The target is the DNA-binding transcriptional dual regulator Crp from Pirellulaceae: MVNEPVTPSRLRDVQLGCDLPEVDQQTIANHGRLIRLAEGETVFREGERHSWVYWIVDGSVALEMTTGGTAPMSLLTLGRADLLAWSTMLGNRRMISTATATSPVELLAFDANELRELCQSNHEIGYQIMTHVAKQLASRLLATRLQLLDLFSHPSECDQ

The starting design is a 64-residue minibinder: DDDDDDDEDEEELERLLRNATGDDDDFYDIVKALARMLQRKAEKHGRRAARDLMAFLILAAIRQ

Predicted structure:
């Protein structure tokens, strides 16, 4: 349960910074912290202004949103190596969803302001981090597109 | 509840869109307003409206 030092090895677990010299990997690691959550614990809550970004090292996290109905709706489940709360890299953000651990979870967490400043002050690090973020978003967009195609391909037989 | 609730939802959404400056608070407000509107439609109009709500939520999750 303790905050462990983050090492370059932990960055490599989520494929972050692998092409950088060890000294730069260590610099990134120095900004990070490792967080462990039990199943059911919350990473952030809907409506919260949030300023942290996470990579999931292990476990699964569900995103849920209230819509005015009787229960929150599940949006997405994220797992190992997925990026969580990435939009905080663009500034403090009001979260549209609640993120909850659906298993024991280990997160590599960064203060988004600090990470952004590091990217601005060291462009080699910045290029690698922002490239990684872009690739994660492209992957998520692909997954989203496939999810939508599935949703509309089988409209649950409305003609019953 | 009836068509008046739907009109109020649409008017609120139109107001948010008209006044939006592109800030993150605008994104939050628009997403929440649209989610509420789609939820009400799902409650009134059945499974196709629920599918549309789910599609919207899946898209909104990209930014999370």
């Amino acid at each position: 349960m303790v905050n462990e030092p983050v090492t370059p090895s932990r960055l490599r677990d989520v494929q972050l910074g692998c092409d950088l010299p060890e000294v730069d990997q260590q610099t990134i690691a120095n900004h990070g912290r490792l967080i462990r959550l039990a199943e059911g614990e919350t990473v952030f809550r809907e409506g919260e202004r949030h300023s942290w970004v996470y990579w999931i090292v292990d476990g699964s996290v569900a995103l849920e949103m209230t819509t005015g109905g009787t229960a929150p709706m599940s949006l997405l489940t994220l797992g190992r190596a997925d990026l969580l709360a990435w939009s905080t890299m663009l500034g403090n953000r009001r979260m549209i969803s609640t993120a909850t651990a659906t298993s024991p979870v280990e997160l590599l967490a960064f203060d988004a302001n600090e990470l952004r400043e590091l990217c601005q002050s060291n462009h080699e690090i910045g290029y690698q981090i922002m490239t990684h973020v872009a690739k994660q978003l492209a992957s998520r967009l692909l997954a989203t597109r496939l999810q939508l195609l599935d949703l509309f391909s089988h409209p649950s037989e409305c003609d019953q | 509840d009836d068509d008046d609730d739907d009109d109020e939802d649409e008017e609120e959404l139109e107001r948010l869109l008209r006044n939006a400056t592109g800030d993150d608070d605008d994104f939050y407000d628009i997403v929440k307003a649209l989610a509420r509107m789609l939820q009400r439609k799902a409650e009134k109009h059945g499974r196709r409206a629920a599918r549309d709500l789910m599609a919207f939520l899946i898209l909104a999750a990209i930014r999370q």

The binder's second helix lies across target residues M95 and I96, near the charged E46, R49 and R93. Its third helix meets a largely nonpolar surface formed by the target's strands (M65, M73, L75) and a target helix (T144, L148, L151, F152), and its C-terminus reaches target A85 and S97. All structures and binding effects here are computed predictions, with no experimental measurements behind them. Each variant is made from, and compared with, the best design so far, called the baseline.

## Variant 1: positions 31 and 58

The binder's substitutions are V to I at position 31 and I to D at position 58. V31 rests on target M65 and I96, and I58 on Q147 and L148.

The pair is predicted to destabilize the complex and is dropped. No reliable binding geometry emerges, but placing a carboxylate against a mostly nonpolar helix face is a plausible cost.

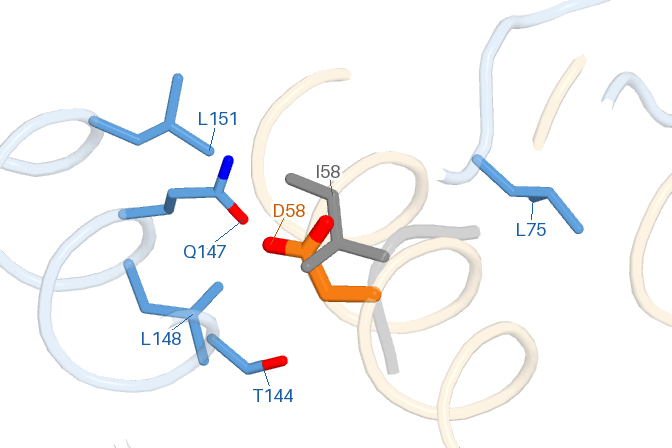
I to D at position 58, with the old side chain gray, the new one orange, and target residues including Q147 and L148 blue. Here and below, any dashes link polar atoms that lie close in one sampled model; the discussion ignores those that don't recur across predictions.

## Variant 2: positions 35 and 43

The second helix takes A to P at position 35 and E to Q at position 43. A35 only grazes target M65 and T67, as E43 does G68 and G69.

Destabilization is predicted, so the baseline stands. The binder cannot be placed with confidence. Proline lacks a backbone amide hydrogen and may disrupt the helix.

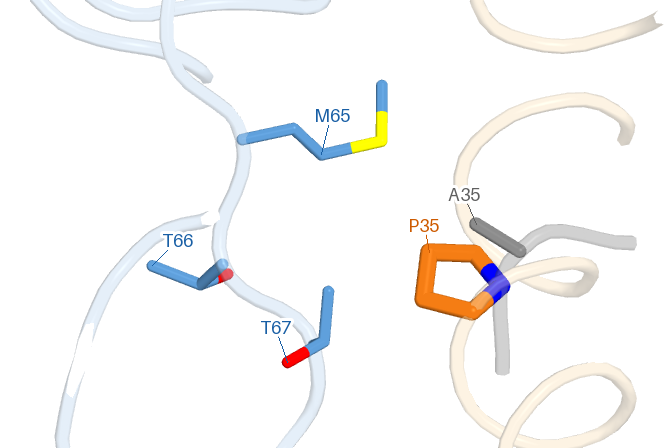
A to P at position 35, beside target M65, T66 and T67.

## Variant 3: positions 55, 57 and 64

This variant combines A to L at position 55, L to T at position 57 and Q to L at position 64. A55 touches target F152, and L57 lies against M65, T67, M73 and L75. Q64 contacts L63 and I96 and hydrogen-bonds to A85 and S97.

These substitutions are predicted to destabilize the complex and are discarded. The new contacts are uncertain, though less nonpolar surface at 57 or the loss of a polar side chain at 64 could be responsible.

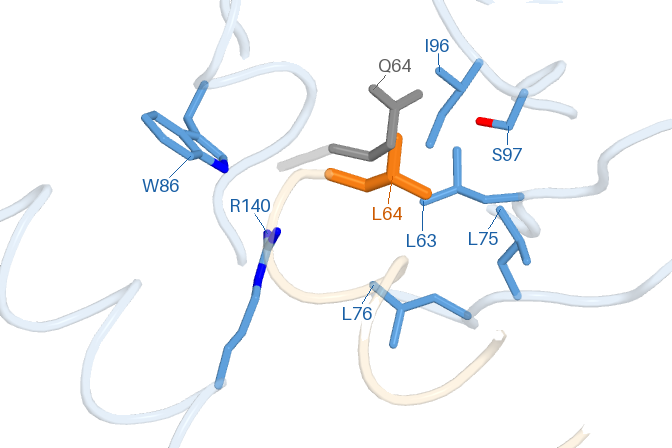
Q to L at position 64, among target L63, I96 and S97.

## Variant 4: positions 62 and 64

The C-terminal region takes I to Q at position 62 and Q to N at position 64. I62 touches target T144 and bonds through its backbone to W86, while Q64 meets L63, A85, I96 and S97.

The pair is predicted to stabilize the complex and becomes the baseline. Q62 adds hydrogen bonds to target R140 and T144. N64 keeps the bonds to A85 and S97, settles against F44 and M95, and gains bonds to R140 and the backbone of I96 and S97. Both amides appear to suit the polar groups here, although their contributions are not separated.

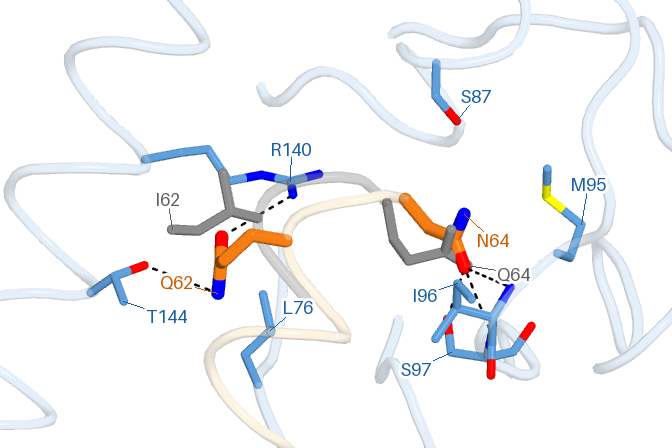
Q to N at position 64 and I to Q at position 62, with target I96, S97, R140 and T144.

## Variant 5: positions 11, 57 and 62

The substitutions are E to R at position 11, L to Q at position 57 and Q to I at position 62. E11 has no persistent target contact, L57 covers the patch around target M65 and L75, and Q62 bonds to R140 and T144.

A less stable complex is predicted, and the baseline is retained. Q57 bonds to the target's S74 backbone but leaves M65, T67 and L75, while I62 loses the bonds to R140 and T144. Polarity is probably misplaced at both positions.

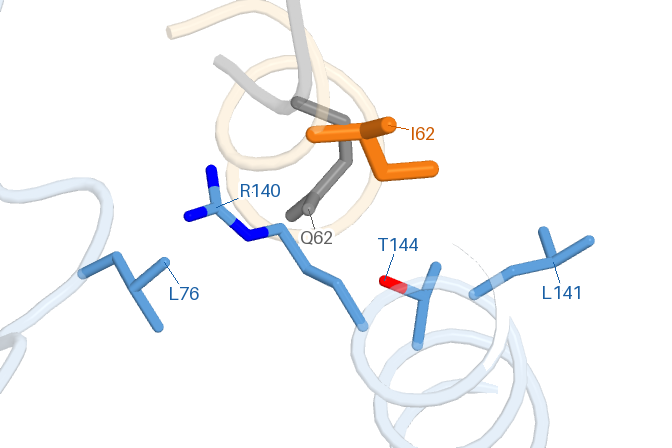
Q to I at position 62, near target R140 and T144.

## Variant 6: positions 28, 54 and 61

Here Y to F at position 28 joins M to R at position 54 and A to V at position 61. Y28 lies on target G47, R94, M95 and I96, M54 on M73 and L151, and A61 on L75.

Together they are predicted to stabilize the complex, and all are carried forward. F28 keeps the same partners, suggesting that the hydroxyl is dispensable. R54 adds contact with target L75 and a bond to the S74 backbone. V61 reaches L63, M65 and L76 as well as L75, probably filling space that alanine leaves empty.

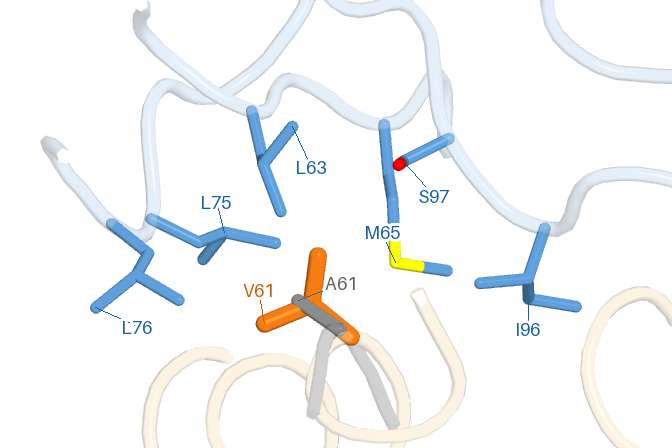
A to V at position 61, among target L63, M65, L75 and L76.

## Variant 7: positions 51, 59, 62 and 63

The third helix takes R to Y at position 51, L to F at position 59, Q to L at position 62 and R to M at position 63. R51 touches target L151 and F152, and L59 touches L148. Q62 bonds to R140 and T144, and R63 sits near the like-charged R93.

The set is predicted to destabilize the complex and is not kept. Y51 shifts from target F152 toward P155 and S156, F59 stays on L148, and M63 meets W86. L62 touches R140 and L141 but cannot form side-chain hydrogen bonds, a loss that may outweigh any relief of charge repulsion.

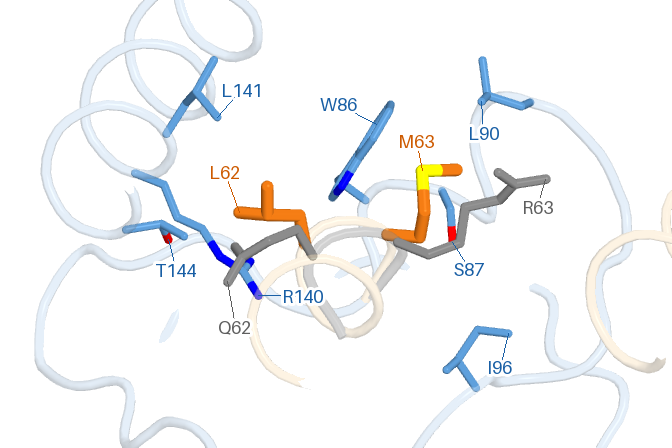
Q to L at position 62 and R to M at position 63, with target W86, R140, L141 and T144.

## Variant 8: positions 54 and 57

This variant pairs R to Y at position 54 with L to Y at position 57. Both old residues contact target M73 and L75, and R54 also bonds to the S74 backbone.

The predicted destabilization is large, and neither is kept. The tyrosines retain the packing partners, and Y57 adds a bond to target T67, but the S74 bond disappears. Binder Q39 and L53 also lose touch with G69 and M73, respectively, suggesting that the rings crowd the interface.

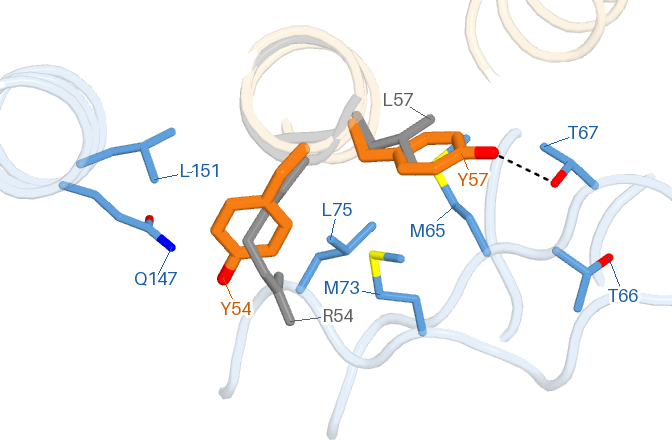
L to Y at position 57 and R to Y at position 54, against target T67, M73 and L75.

## Variant 9: positions 28, 58 and 62

The substitutions are F to E at position 28, I to V at position 58 and Q to T at position 62. F28 covers target G47 and R94 through I96, I58 meets Q147 and L148, and Q62 bonds to R140 and T144.

They are predicted to destabilize the complex greatly and are rejected. No dependable structure results. Exchanging a well-packed ring for a charge is a likely cost, and the shorter side chains may not reach their partners.

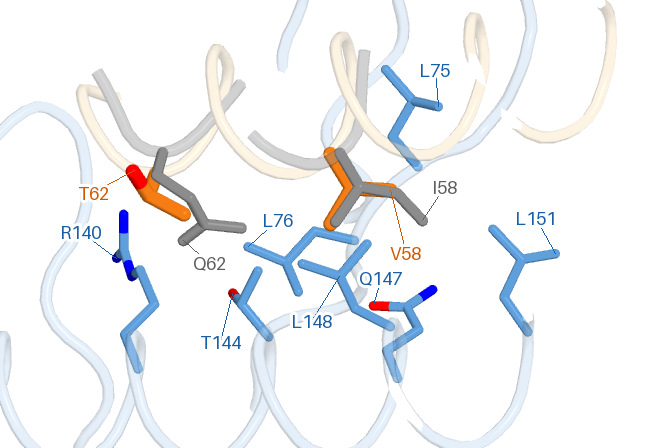
Q to T at position 62 and I to V at position 58, with target R140, T144, Q147 and L148.

## Variant 10: positions 9, 34, 47 and 58

This variant carries D to L at position 9, L to K at position 34, R to P at position 47 and I to L at position 58. D9 and L34 make no lasting target contact, R47 brushes target C158, and I58 rests on Q147 and L148.

Stabilization is predicted, making this the baseline. P47 lies against target C158 and L58 against T144 and Q147, while L9 and K34 stay off the interface. These modest shifts do not clearly explain the gain. Leucine favors helices, and proline may be tolerated near a helix's start.

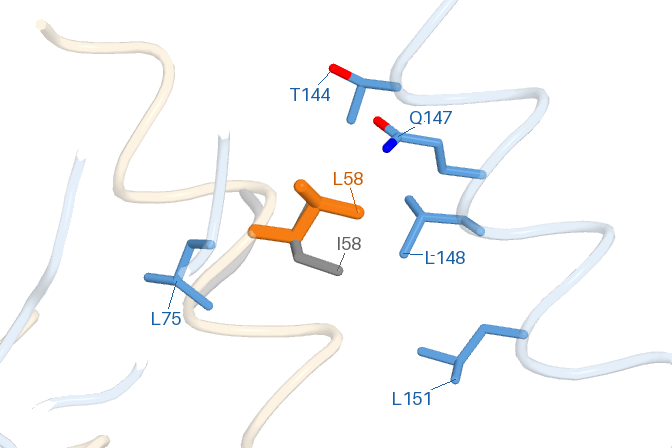
I to L at position 58, beside target T144, Q147 and L148.

## Variant 11: positions 50 and 52

A to E at position 50 accompanies D to V at position 52. A50 has no consistent target partner, and D52 only skims target F152.

Predicted stability is essentially unchanged, so the baseline stays. The new residues engage the target no more than the old, which probably explains the tolerance.

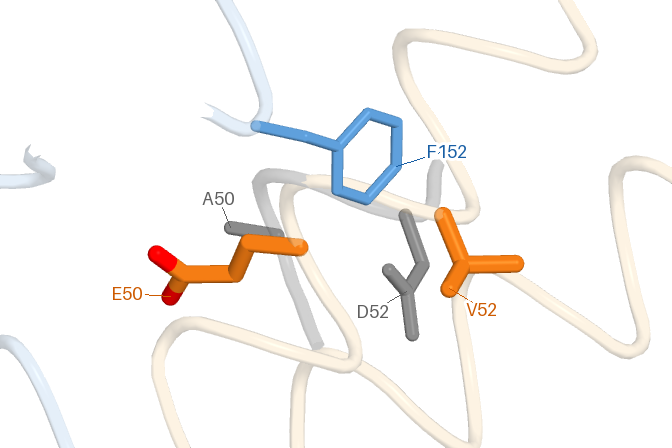
D to V at position 52 and A to E at position 50, with target F152.

## Variant 12: positions 47, 54 and 64

The substitutions are P to R at position 47, R to Q at position 54 and N to Q at position 64. In this baseline, P47 touches target C158, R54 touches M73, and N64 meets F44, A85 and M95 through S97.

The combination is predicted to destabilize the complex and is set aside. R47 gains a salt bridge to target E157 and Q54 reaches L151, but Q64 loses F44 and the bond to the S97 backbone. Its extra methylene may fit this site less well.

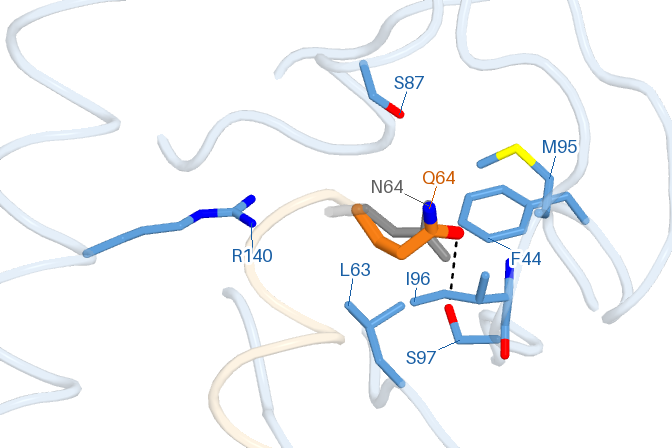
N to Q at position 64, among target F44, M95, I96 and S97.

## Variant 13: positions 24, 48 and 59

Here the binder takes D to N at position 24, R to K at position 48 and L to I at position 59. D24 forms a salt bridge with target R93 and bonds to the R94 backbone, R48 pairs with D159, and L59 touches L148.

The complex is predicted to be about as stable as before, and the baseline is kept. N24 still touches target R93 and I59 still touches L148, but the salt bridges and backbone bond are gone. Such polar contacts may contribute little where water competes for them.

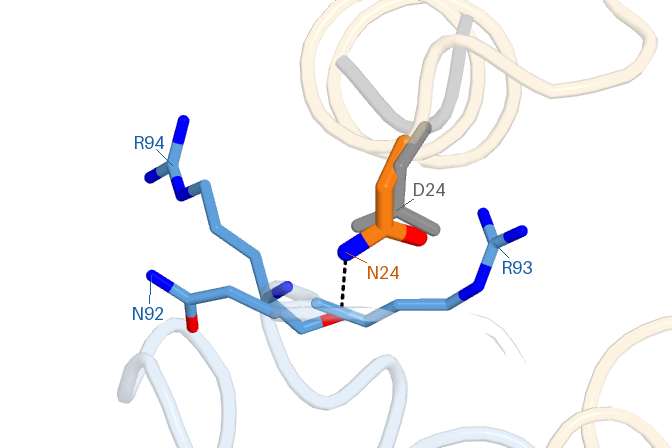
D to N at position 24, near target N92, R93 and R94.

## Variant 14: positions 28, 32 and 47

This variant combines F to K at position 28, K to E at position 32 and P to I at position 47. F28 lies on target G47 and R94 through I96, K32 pairs with E46, and P47 touches C158.

Strong destabilization is predicted, and none is retained. The binder's placement is unresolved, but like charges may repel: K28 would sit near target R94, and E32 near E46. The aromatic ring is also lost again.

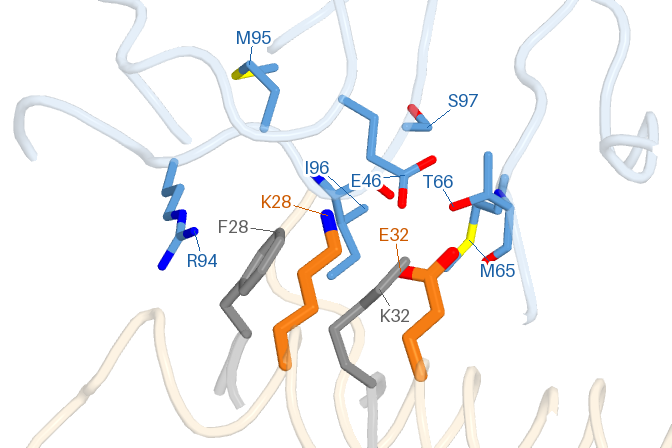
F to K at position 28 and K to E at position 32, laid onto the earlier design's pose, with target E46, R94 and I96.

## Variant 15: positions 32, 55, 58 and 61

The substitutions are K to N at position 32, A to F at position 55, L to H at position 58 and V to W at position 61. K32 pairs with target E46, A55 touches F152, L58 meets T144 and Q147, and V61 sits among L63, M65, L75 and L76.

These are predicted to destabilize the complex severely, leaving the baseline in place. Without a trustworthy structure the cause is uncertain. Tryptophan probably overfills the pocket, and the other rings and the lost charge may add to the cost.

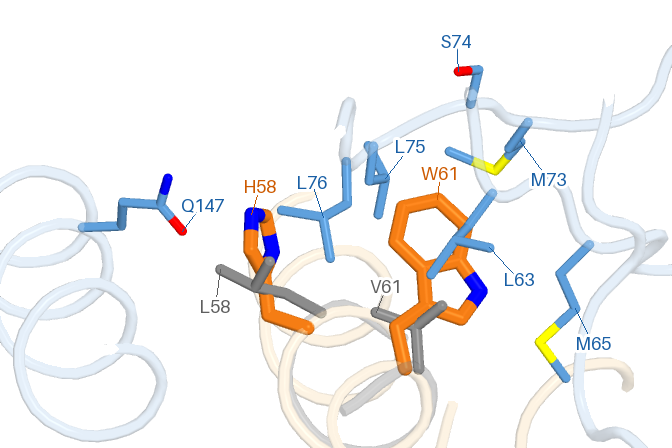
V to W at position 61 and L to H at position 58, with target L63, M65, L75 and Q147.

## Variant 16: positions 23, 35 and 37

D to S at position 23 comes with A to T at position 35 and M to I at position 37. A35 lightly touches target T67, while D23 and M37 have no regular target contact.

The set is predicted to stabilize the complex and is adopted. T35 sits more fully against target T67, which may help. S23 and I37 remain off the interface, though they could act through the binder's own fold.

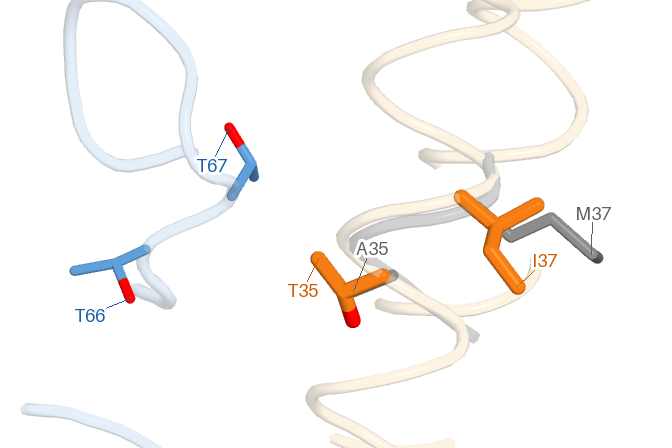
A to T at position 35 and M to I at position 37, with target T66 and T67.

## The resulting design

The best design is variant 16, which also carries the substitutions of variants 4, 6 and 10: DDDDDDDELEEELERLLRNATGSDDDFFDIVKAKTRILQRKAEKHGPRAARDLRAFLLLAVQRN

Its interface is modelled with confidence, and its complex is predicted to be far more stable than the starting one.

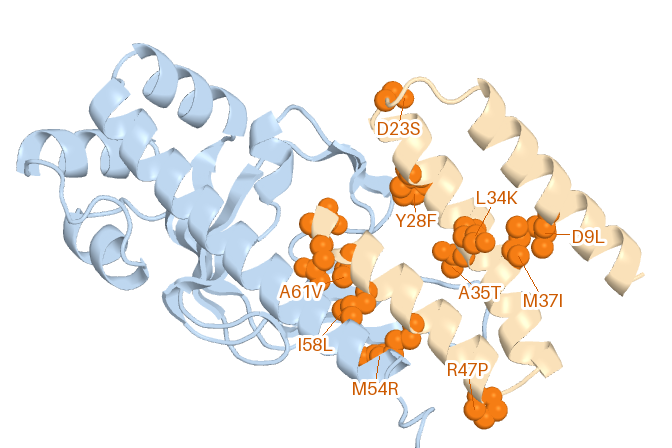
The whole final complex, with the target pale blue, the binder pale orange, and side chains that differ from the start as orange spheres.

## What the target wants

Every variant changes several residues, so preferences at single positions are inferences. The predictions favor a nonpolar core of closely matched size. On the binder, this means an aromatic ring at 28 over target M95 and I96, leucine at 57 against M65, M73 and L75, leucine at 58 against the T144 to L148 helix face, and valine at 61 in the pocket lined by L63 and L76.

Around that core they favor specific polar residues: lysine at 32 for target E46, threonine at 35 against T67, arginine at 54 for M73 and the S74 backbone, glutamine at 62 for T144, and asparagine at 64 for I96 and S97. Binder positions 24, 48, 50 and 52 appear more forgiving.

The predictions argue against charge at binder positions 28 or 58, an acid at 32, and proline within the second helix. They also disfavor polar residues at 57, nonpolar ones at 62 or 64, and bulky rings at 54, 57, 58 or 61.